A binder for this site on a Listeriaceae thioredoxin faced a mixed chemical problem. The surface placed aromatic and other nonpolar side chains, which favor burial, beside acidic and basic ones, which give up their water only at a cost. The binder was a nanobody of 115 residues, numbered here sequentially along the chain rather than by an antibody scheme.

Target sequence: MTSIEIKSLEEFQNHMASEELVYVDFWKDNCPNCKMLDLSFQEFNNSAQAEKVKVLKVKLEEMGENFFFEQDIRQTPTLVLYKGGEELTRLNGFIPPNKIEEILEQNA

Starting nanobody: EVQLVESGGGLVQAGESLRLSCAASGSLSKYNSPGWYRQPPGKQREGVAAITNDNSPLYAESVKGRFAISKANAKNTVYLQMNSLRPEDTAVYYCKVRRGINSYWGQGTQVTVSS

Nothing was measured in a laboratory: every structure was computed, and every effect was judged from the modelled interface.

In the starting complex, the nanobody's third binding loop (CDR3) reached a nonpolar patch around target Phe12 and the acidic target residues Asp72, Glu86 and Glu87. CDR1 also met target Asp72, CDR2 lay against target Phe69 and Arg74, and the framework touched target Asn66, Phe69 and Glu70. Each variant was built on the current lead, the best design up to that point, and compared with it.

## Variant 1: position 101

The substitution p.Ile101Val shortened a CDR3 side chain that packed against target Phe12, Gln13, Met16 and Tyr82, while its backbone hydrogen-bonded to that of target Gly85. The model suggested that this hindered recognition of the target, and the starting design remained the lead. No reliable binding pose emerged. Valine keeps isoleucine's branching but has one carbon fewer, so filling the patch probably required the longer reach.

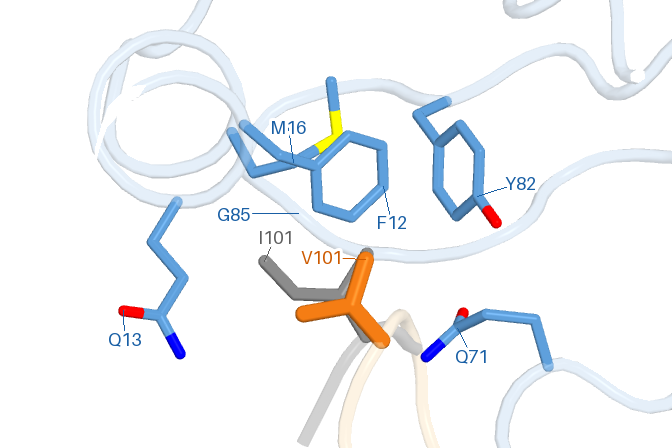
The p.Ile101Val site with target Phe12, Met16, Tyr82 and Gly85, showing the old side chain in gray, the new one in orange and target residues in blue. Throughout, dashed lines are the polar contacts of just the one model drawn; a bond that most other predictions lack is treated as absent in the text.

## Variant 2: position 100

In p.Gly100Lys, lysine replaced a CDR3 glycine that grazed target Gln71, Tyr82, Gly85, Glu86 and Glu87. This variant was predicted to be a weaker binder than the current lead and was dropped. It could not be placed on the target with confidence. Although the nearby glutamates offered complementary charge, the loop may have needed glycine's small size or backbone freedom.

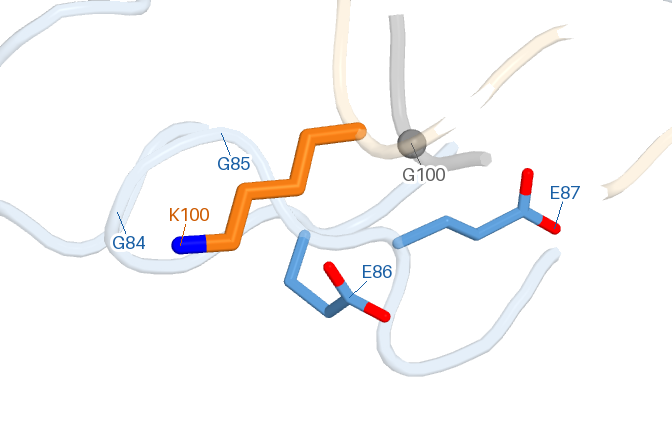
The p.Gly100Lys site with target Gly85, Glu86 and Glu87.

## Variant 3: position 98

The CDR3 arginine replaced in p.Arg98Phe formed salt bridges with target Asp72 and Glu87 and packed on target Gln71, although it also lay near the like charge of target Arg90. With this substitution, the complex was expected to form less readily, so arginine stayed. The model found no dependable pose. An aromatic ring cannot form salt bridges, which probably left the carboxylates without a partner.

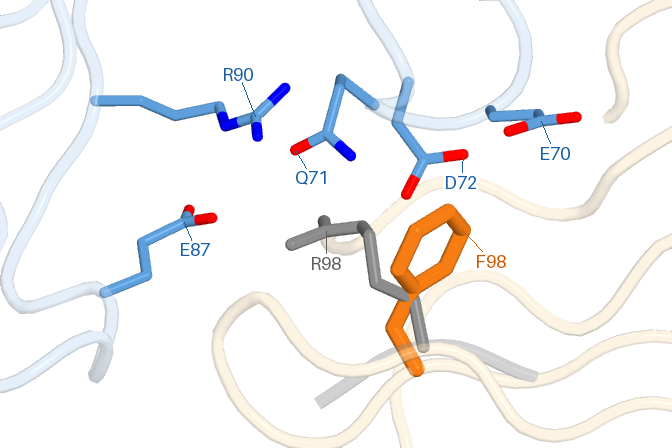
The p.Arg98Phe variant laid onto the earlier design's pose, with target Gln71, Asp72, Glu87 and Arg90.

## Variant 4: position 58

The substitution p.Leu58Met altered a CDR2 residue resting on target Phe69 and Arg74. When it was introduced, predicted binding improved, and the variant became the current lead. Methionine kept the same partners, and the backbone of binder Gly47 gained a hydrogen bond to target Asn66. The flexible, unbranched side chain may have fitted more comfortably against the ring and the arginine's aliphatic stem.

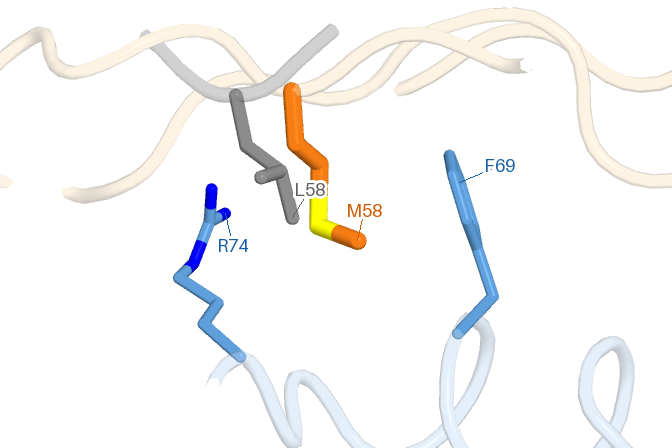
The p.Leu58Met site with target Phe69 and Arg74.

## Variant 5: positions 32 and 103

In p.Asn32Asp/p.Ser103Asn, the original CDR1 asparagine only brushed target Asp72, and the CDR3 serine only brushed target Glu70. Swapping in the pair gave a stronger predicted binder, and both substitutions were carried forward. Binder Asp32 made no steady contact, while Asn103 lightly touched target Glu70 and Gln71. These contacts did not explain the gain, and neither substitution could be credited alone.

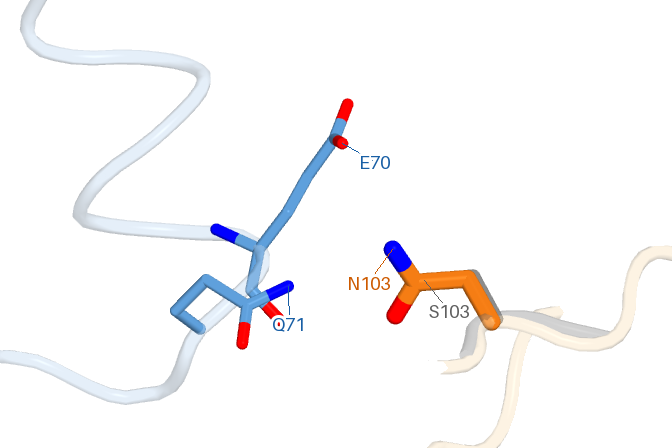
The p.Ser103Asn site with target Glu70 and Gln71.

## Variant 6: position 101

The substitution p.Ile101Ser removed the isoleucine that now packed on target Phe12, Met16, Tyr82 and Gly85, with backbone hydrogen bonds to target Gln71 and Gly85. Introducing it sharply decreased predicted affinity, and the lead was unchanged. No credible pose remained. Serine is small and polar, so this result and the valine result together suggested a need for ample nonpolar bulk.

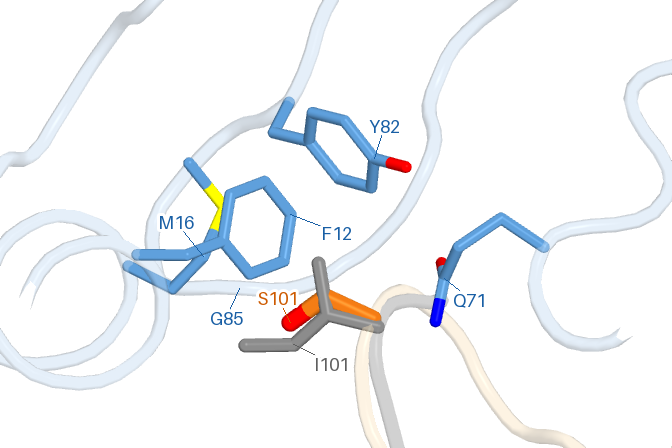
The p.Ile101Ser site with target Phe12, Met16, Tyr82 and Gly85.

## Variant 7: position 34

The CDR1 proline replaced in p.Pro34Val had no consistent contact with the target. The model suggested that this substitution greatly enhanced recognition, and the variant became the current lead.

Valine made no steady contact either, but the surrounding interface shifted. Binder Thr52 moved its packing from target Arg74 to Asp72, and the backbones of binder Ser56 and Pro57 gained hydrogen bonds to target Arg74. Binder Ala50 lost its packing on target Phe69, and binder Ile101 its backbone bond to target Gln71. The benefit was probably indirect: valine suits a β-strand and restores the backbone NH that proline lacks, which may have let the neighboring loops settle differently.

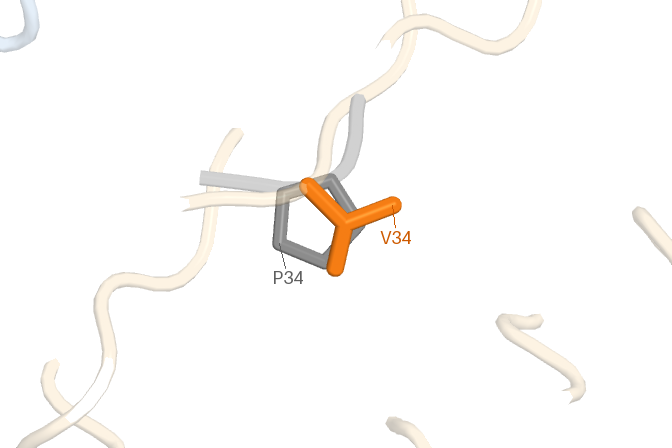
The p.Pro34Val site, with no target residue close enough to be drawn.

## Variant 8: position 50

The substitution p.Ala50Phe enlarged a CDR2 residue that only skimmed target Phe69 and Asp72. The variant was computed to bind more weakly than the current lead and was set aside. The new ring packed on target Phe69, Asp72 and Arg74, but binder Met58 lost its packing on target Phe69 and Asp72. Phenylalanine apparently displaced a better-fitting neighbor, showing that new contacts can cost existing ones.

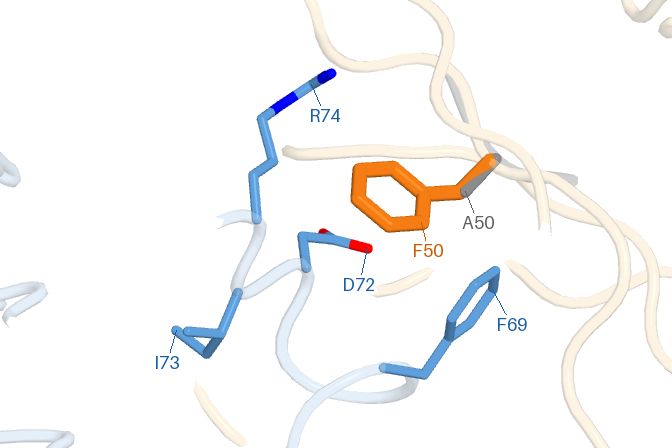
The p.Ala50Phe site with target Phe69, Asp72 and Arg74.

## Variant 9: positions 32 and 52

In p.Asp32Trp/p.Thr52Ser, the outgoing aspartate lay near the like charge of target Glu87, and the threonine packed on target Asp72. With both substitutions, the complex was expected to form far less readily, and neither was kept. Binder Trp32 packed on target Glu87, Ser52 merely grazed target Arg74, and Ser56 lost its side-chain hydrogen bond to that arginine. Either the bulky indole or the loss of threonine's methyl group could have been responsible.

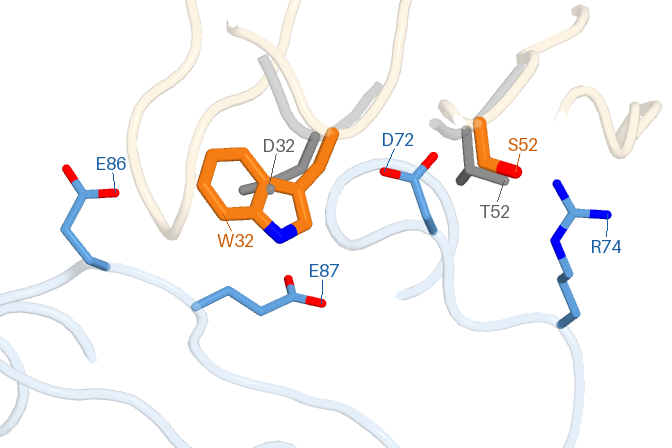
The p.Asp32Trp/p.Thr52Ser sites with target Asp72, Arg74 and Glu87.

## Variant 10: position 57

The substitution p.Pro57Tyr replaced a CDR2 proline whose backbone hydrogen-bonded to target Arg74. When it was introduced, predicted binding was essentially unchanged, and the lead kept proline. Tyrosine found no steady partner, and binder Ser56 also lost its backbone bond to target Arg74. These bonds evidently contributed little, perhaps because water could replace them.

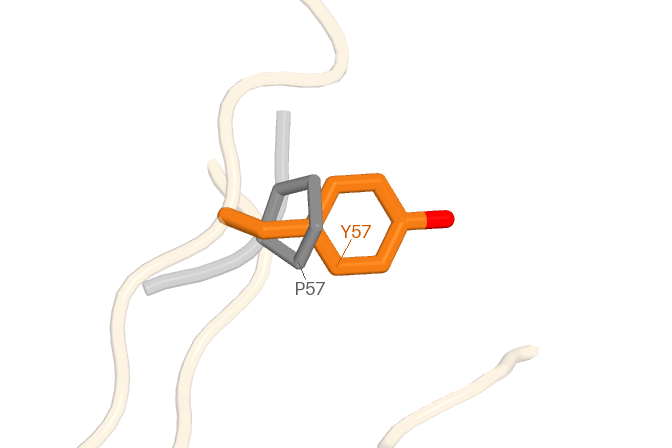
The p.Pro57Tyr site, with no target residue near enough to be shown.

## Variant 11: positions 33 and 100

The pair p.Ser33Gly/p.Gly100Leu altered a CDR1 serine hydrogen-bonded to target Asp72 and the glycine lying lightly against target Gln71, Tyr82 and Gly85 to Glu87. Swapping these in gave a much weaker predicted binder, which was discarded. Its pose could not be established. Leucine may have crowded position 100, as lysine seemed to, but the lost serine hydroxyl could also have mattered.

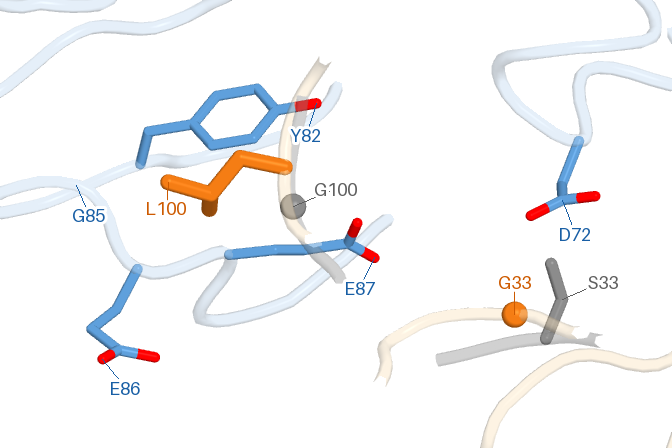
The p.Ser33Gly/p.Gly100Leu sites with target Asp72, Tyr82, Gly85, Glu86 and Glu87.

## Variant 12: position 99

The substitution p.Arg99Pro removed a CDR3 arginine that packed against target Glu86 and formed a salt bridge with it. Introducing proline greatly decreased computed affinity, so arginine was retained. No trustworthy pose was obtained. Proline both removed the charge and constrained the backbone, and either effect could have disrupted the loop's fit.

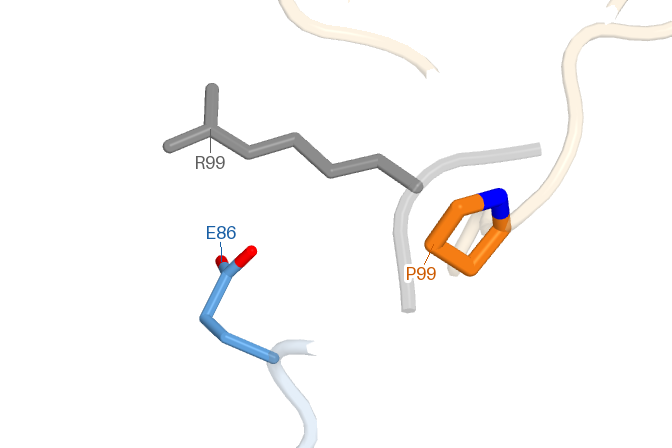
The p.Arg99Pro variant superimposed on the earlier design's pose, with target Glu86.

## Variant 13: position 56

The CDR2 serine replaced in p.Ser56Ala hydrogen-bonded to target Arg74 through both backbone and side chain. The model suggested that the substitution did not appreciably affect recognition, and the lead stood. Alanine kept the backbone bond, although binder Pro57 lost its own. The serine hydroxyl therefore appeared dispensable.

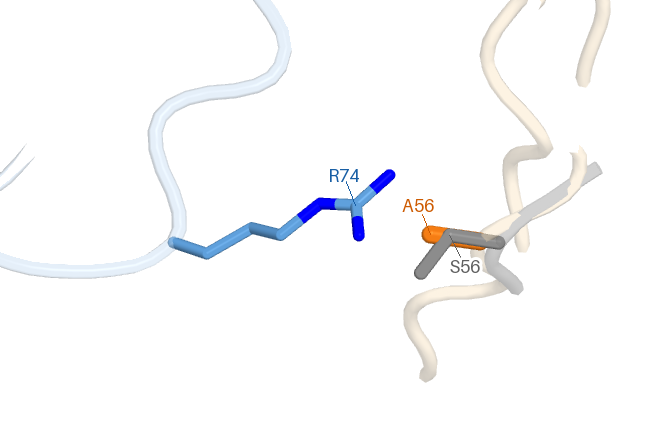
The p.Ser56Ala site with target Arg74.

## Variant 14: position 98

The substitution p.Arg98Gly deleted the side chain that bridged target Asp72 and Glu87 and lay on target Gln71. This variant was predicted to bind far more weakly than the current lead and was rejected. It had no well-defined pose. Since phenylalanine had also fared poorly, arginine probably supplied more than bulk, most plausibly a positive charge between the acids.

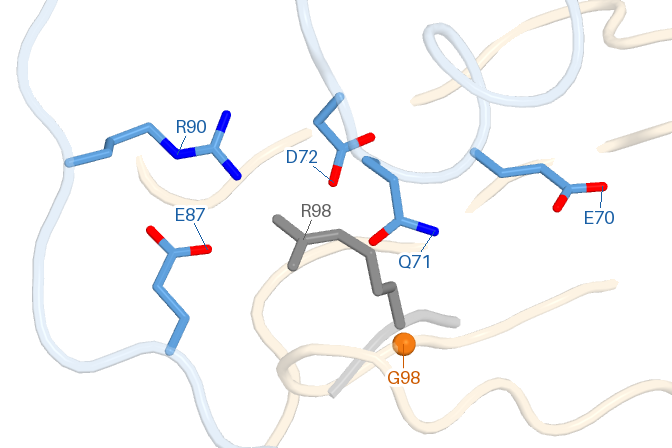
The p.Arg98Gly site with target Gln71, Asp72, Glu87 and Arg90.

## Variant 15: positions 56 and 57

The pair p.Ser56Thr/p.Pro57Ile replaced adjacent residues that both hydrogen-bonded to target Arg74. The resulting complex was expected to form about as readily, and the pair was not adopted. Binder Thr56 packed on the arginine instead, while Ile57 made no lasting contact. This stretch of CDR2 again seemed tolerant of different chemistry.

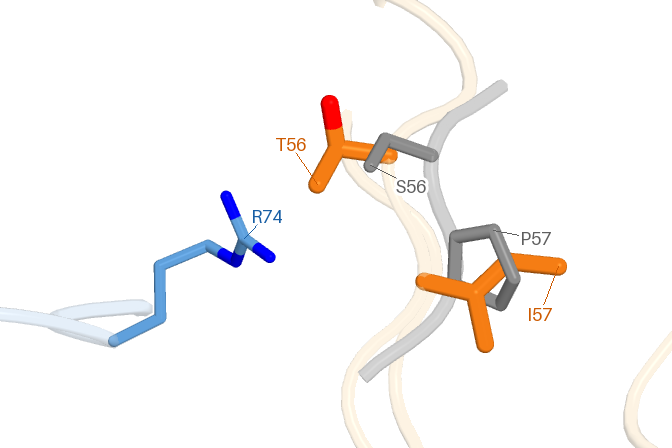
The p.Ser56Thr/p.Pro57Ile sites with target Arg74.

## Variant 16: position 103

The substitution p.Asn103Ser restored the starting residue in place of an asparagine that grazed target Glu70 and Gln71. When it was introduced, modelled binding stayed much the same, and the lead kept asparagine. Serine had no steady contact. Asn103 thus seemed to add little, at least in this later background.

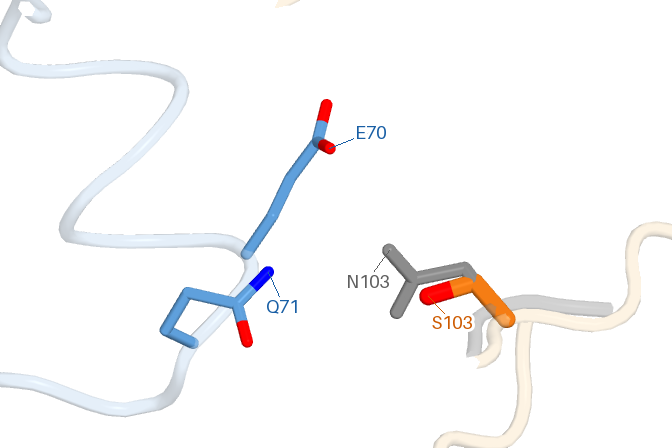
The p.Asn103Ser site with target Glu70 and Gln71.

## Variant 17: positions 57 and 103

In p.Pro57Glu/p.Asn103Lys, charges replaced the proline bonded through its backbone to target Arg74 and the asparagine skirting target Glu70 and Gln71. Swapping them in left an equally good predicted binder, so the lead was unchanged. Binder Lys103 packed on target Glu70, formed a salt bridge with it and hydrogen-bonded to target Gln71. Binder Glu57 only brushed target Arg74, and Ser56 lost its backbone bond there. The new polar contacts may only have repaid their desolvation cost, or the substitutions may have offset each other.

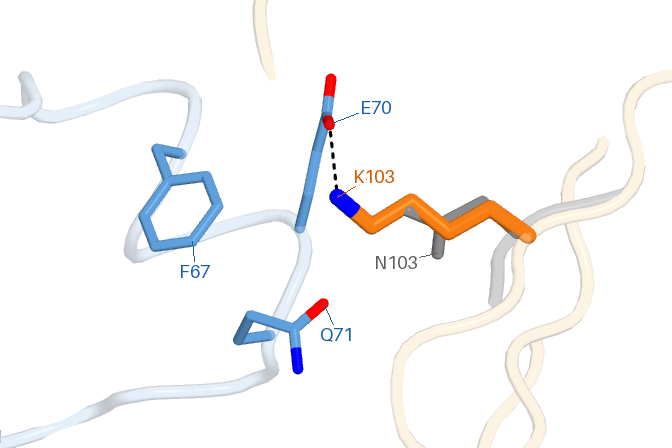
The p.Asn103Lys site with target Glu70 and Gln71.

## Variant 18: positions 32 and 102

The pair p.Asp32Asn/p.Asn102Leu neutralized the aspartate near target Glu87 and replaced a CDR3 asparagine with no regular target partner. Introducing both left predicted affinity about the same, and neither was carried forward. Binder Asn32 packed on target Glu87, while Leu102 made no steady contact. The like-charge pairing had probably cost little, although its removal was not tested alone.

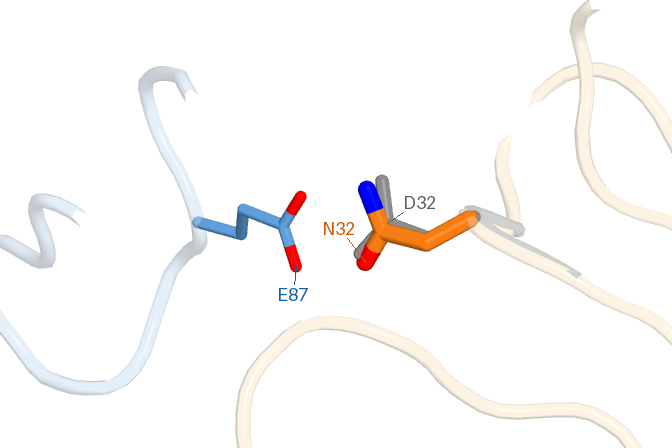
The p.Asp32Asn site with target Glu87.

## Variant 19: position 59

The substitution p.Tyr59Lys changed a CDR2 residue in glancing contact with target Phe69. The model suggested no real effect on recognition, and tyrosine stayed. Lysine touched the same ring just as lightly, so this position probably lay too far toward the rim for its chemistry to matter.

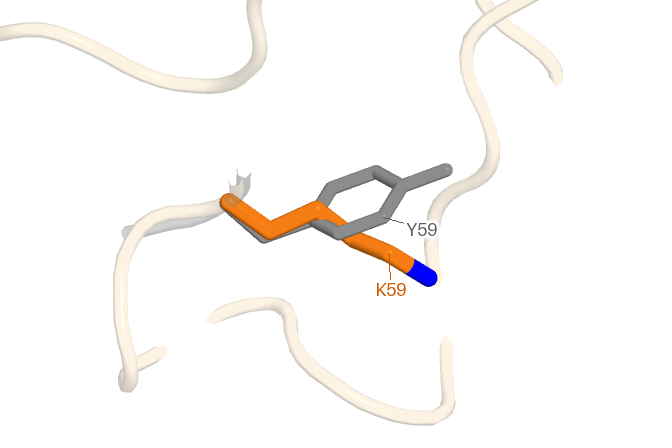
The p.Tyr59Lys site, with no target residue within drawing range.

## The resulting design

The best design overall was variant 7, carrying p.Asn32Asp/p.Pro34Val/p.Leu58Met/p.Ser103Asn. It was predicted to bind far better than the starting nanobody, with a confidently modelled interface.

Final nanobody: EVQLVESGGGLVQAGESLRLSCAASGSLSKYDSVGWYRQPPGKQREGVAAITNDNSPMYAESVKGRFAISKANAKNTVYLQMNSLRPEDTAVYYCKVRRGINNYWGQGTQVTVSS

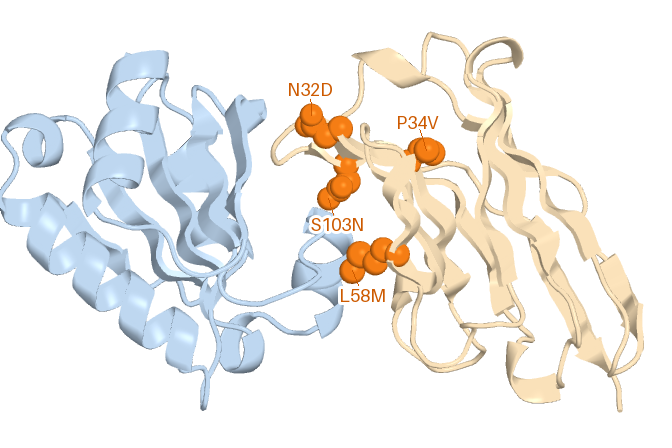
The whole final complex, with the target in pale blue, the binder in pale orange and side chains that differ from the start as orange spheres.

## What the target wanted

The predictions favored an intact CDR3 core. Binder position 98 called for arginine between target Asp72 and Glu87, position 99 for arginine against target Glu86, and position 100 for glycine. Position 101 called for a nonpolar side chain with isoleucine's reach against target Phe12, Met16 and Tyr82.

Beside target Phe69, the predictions preferred flexible methionine at binder position 58 and a small residue at 50. Valine was strongly favored over proline at 34, apparently for shaping the binder itself. Binder Ser33 and Thr52 met target Asp72 and seemed prudent to keep, although each was changed only in a pair. Binder Tyr37, Arg45, Lys96 and Trp105 contacted target Asn66, Phe69 or Glu70 but went untested. Positions 56, 57, 59, 102 and 103 tolerated the substitutions tried, and extra polar contacts from 103 brought no evident gain.

The changes to avoid, by these predictions, were replacing the CDR3 arginines with uncharged residues, adding bulk at 50 or 100, and shrinking the side chain at 101.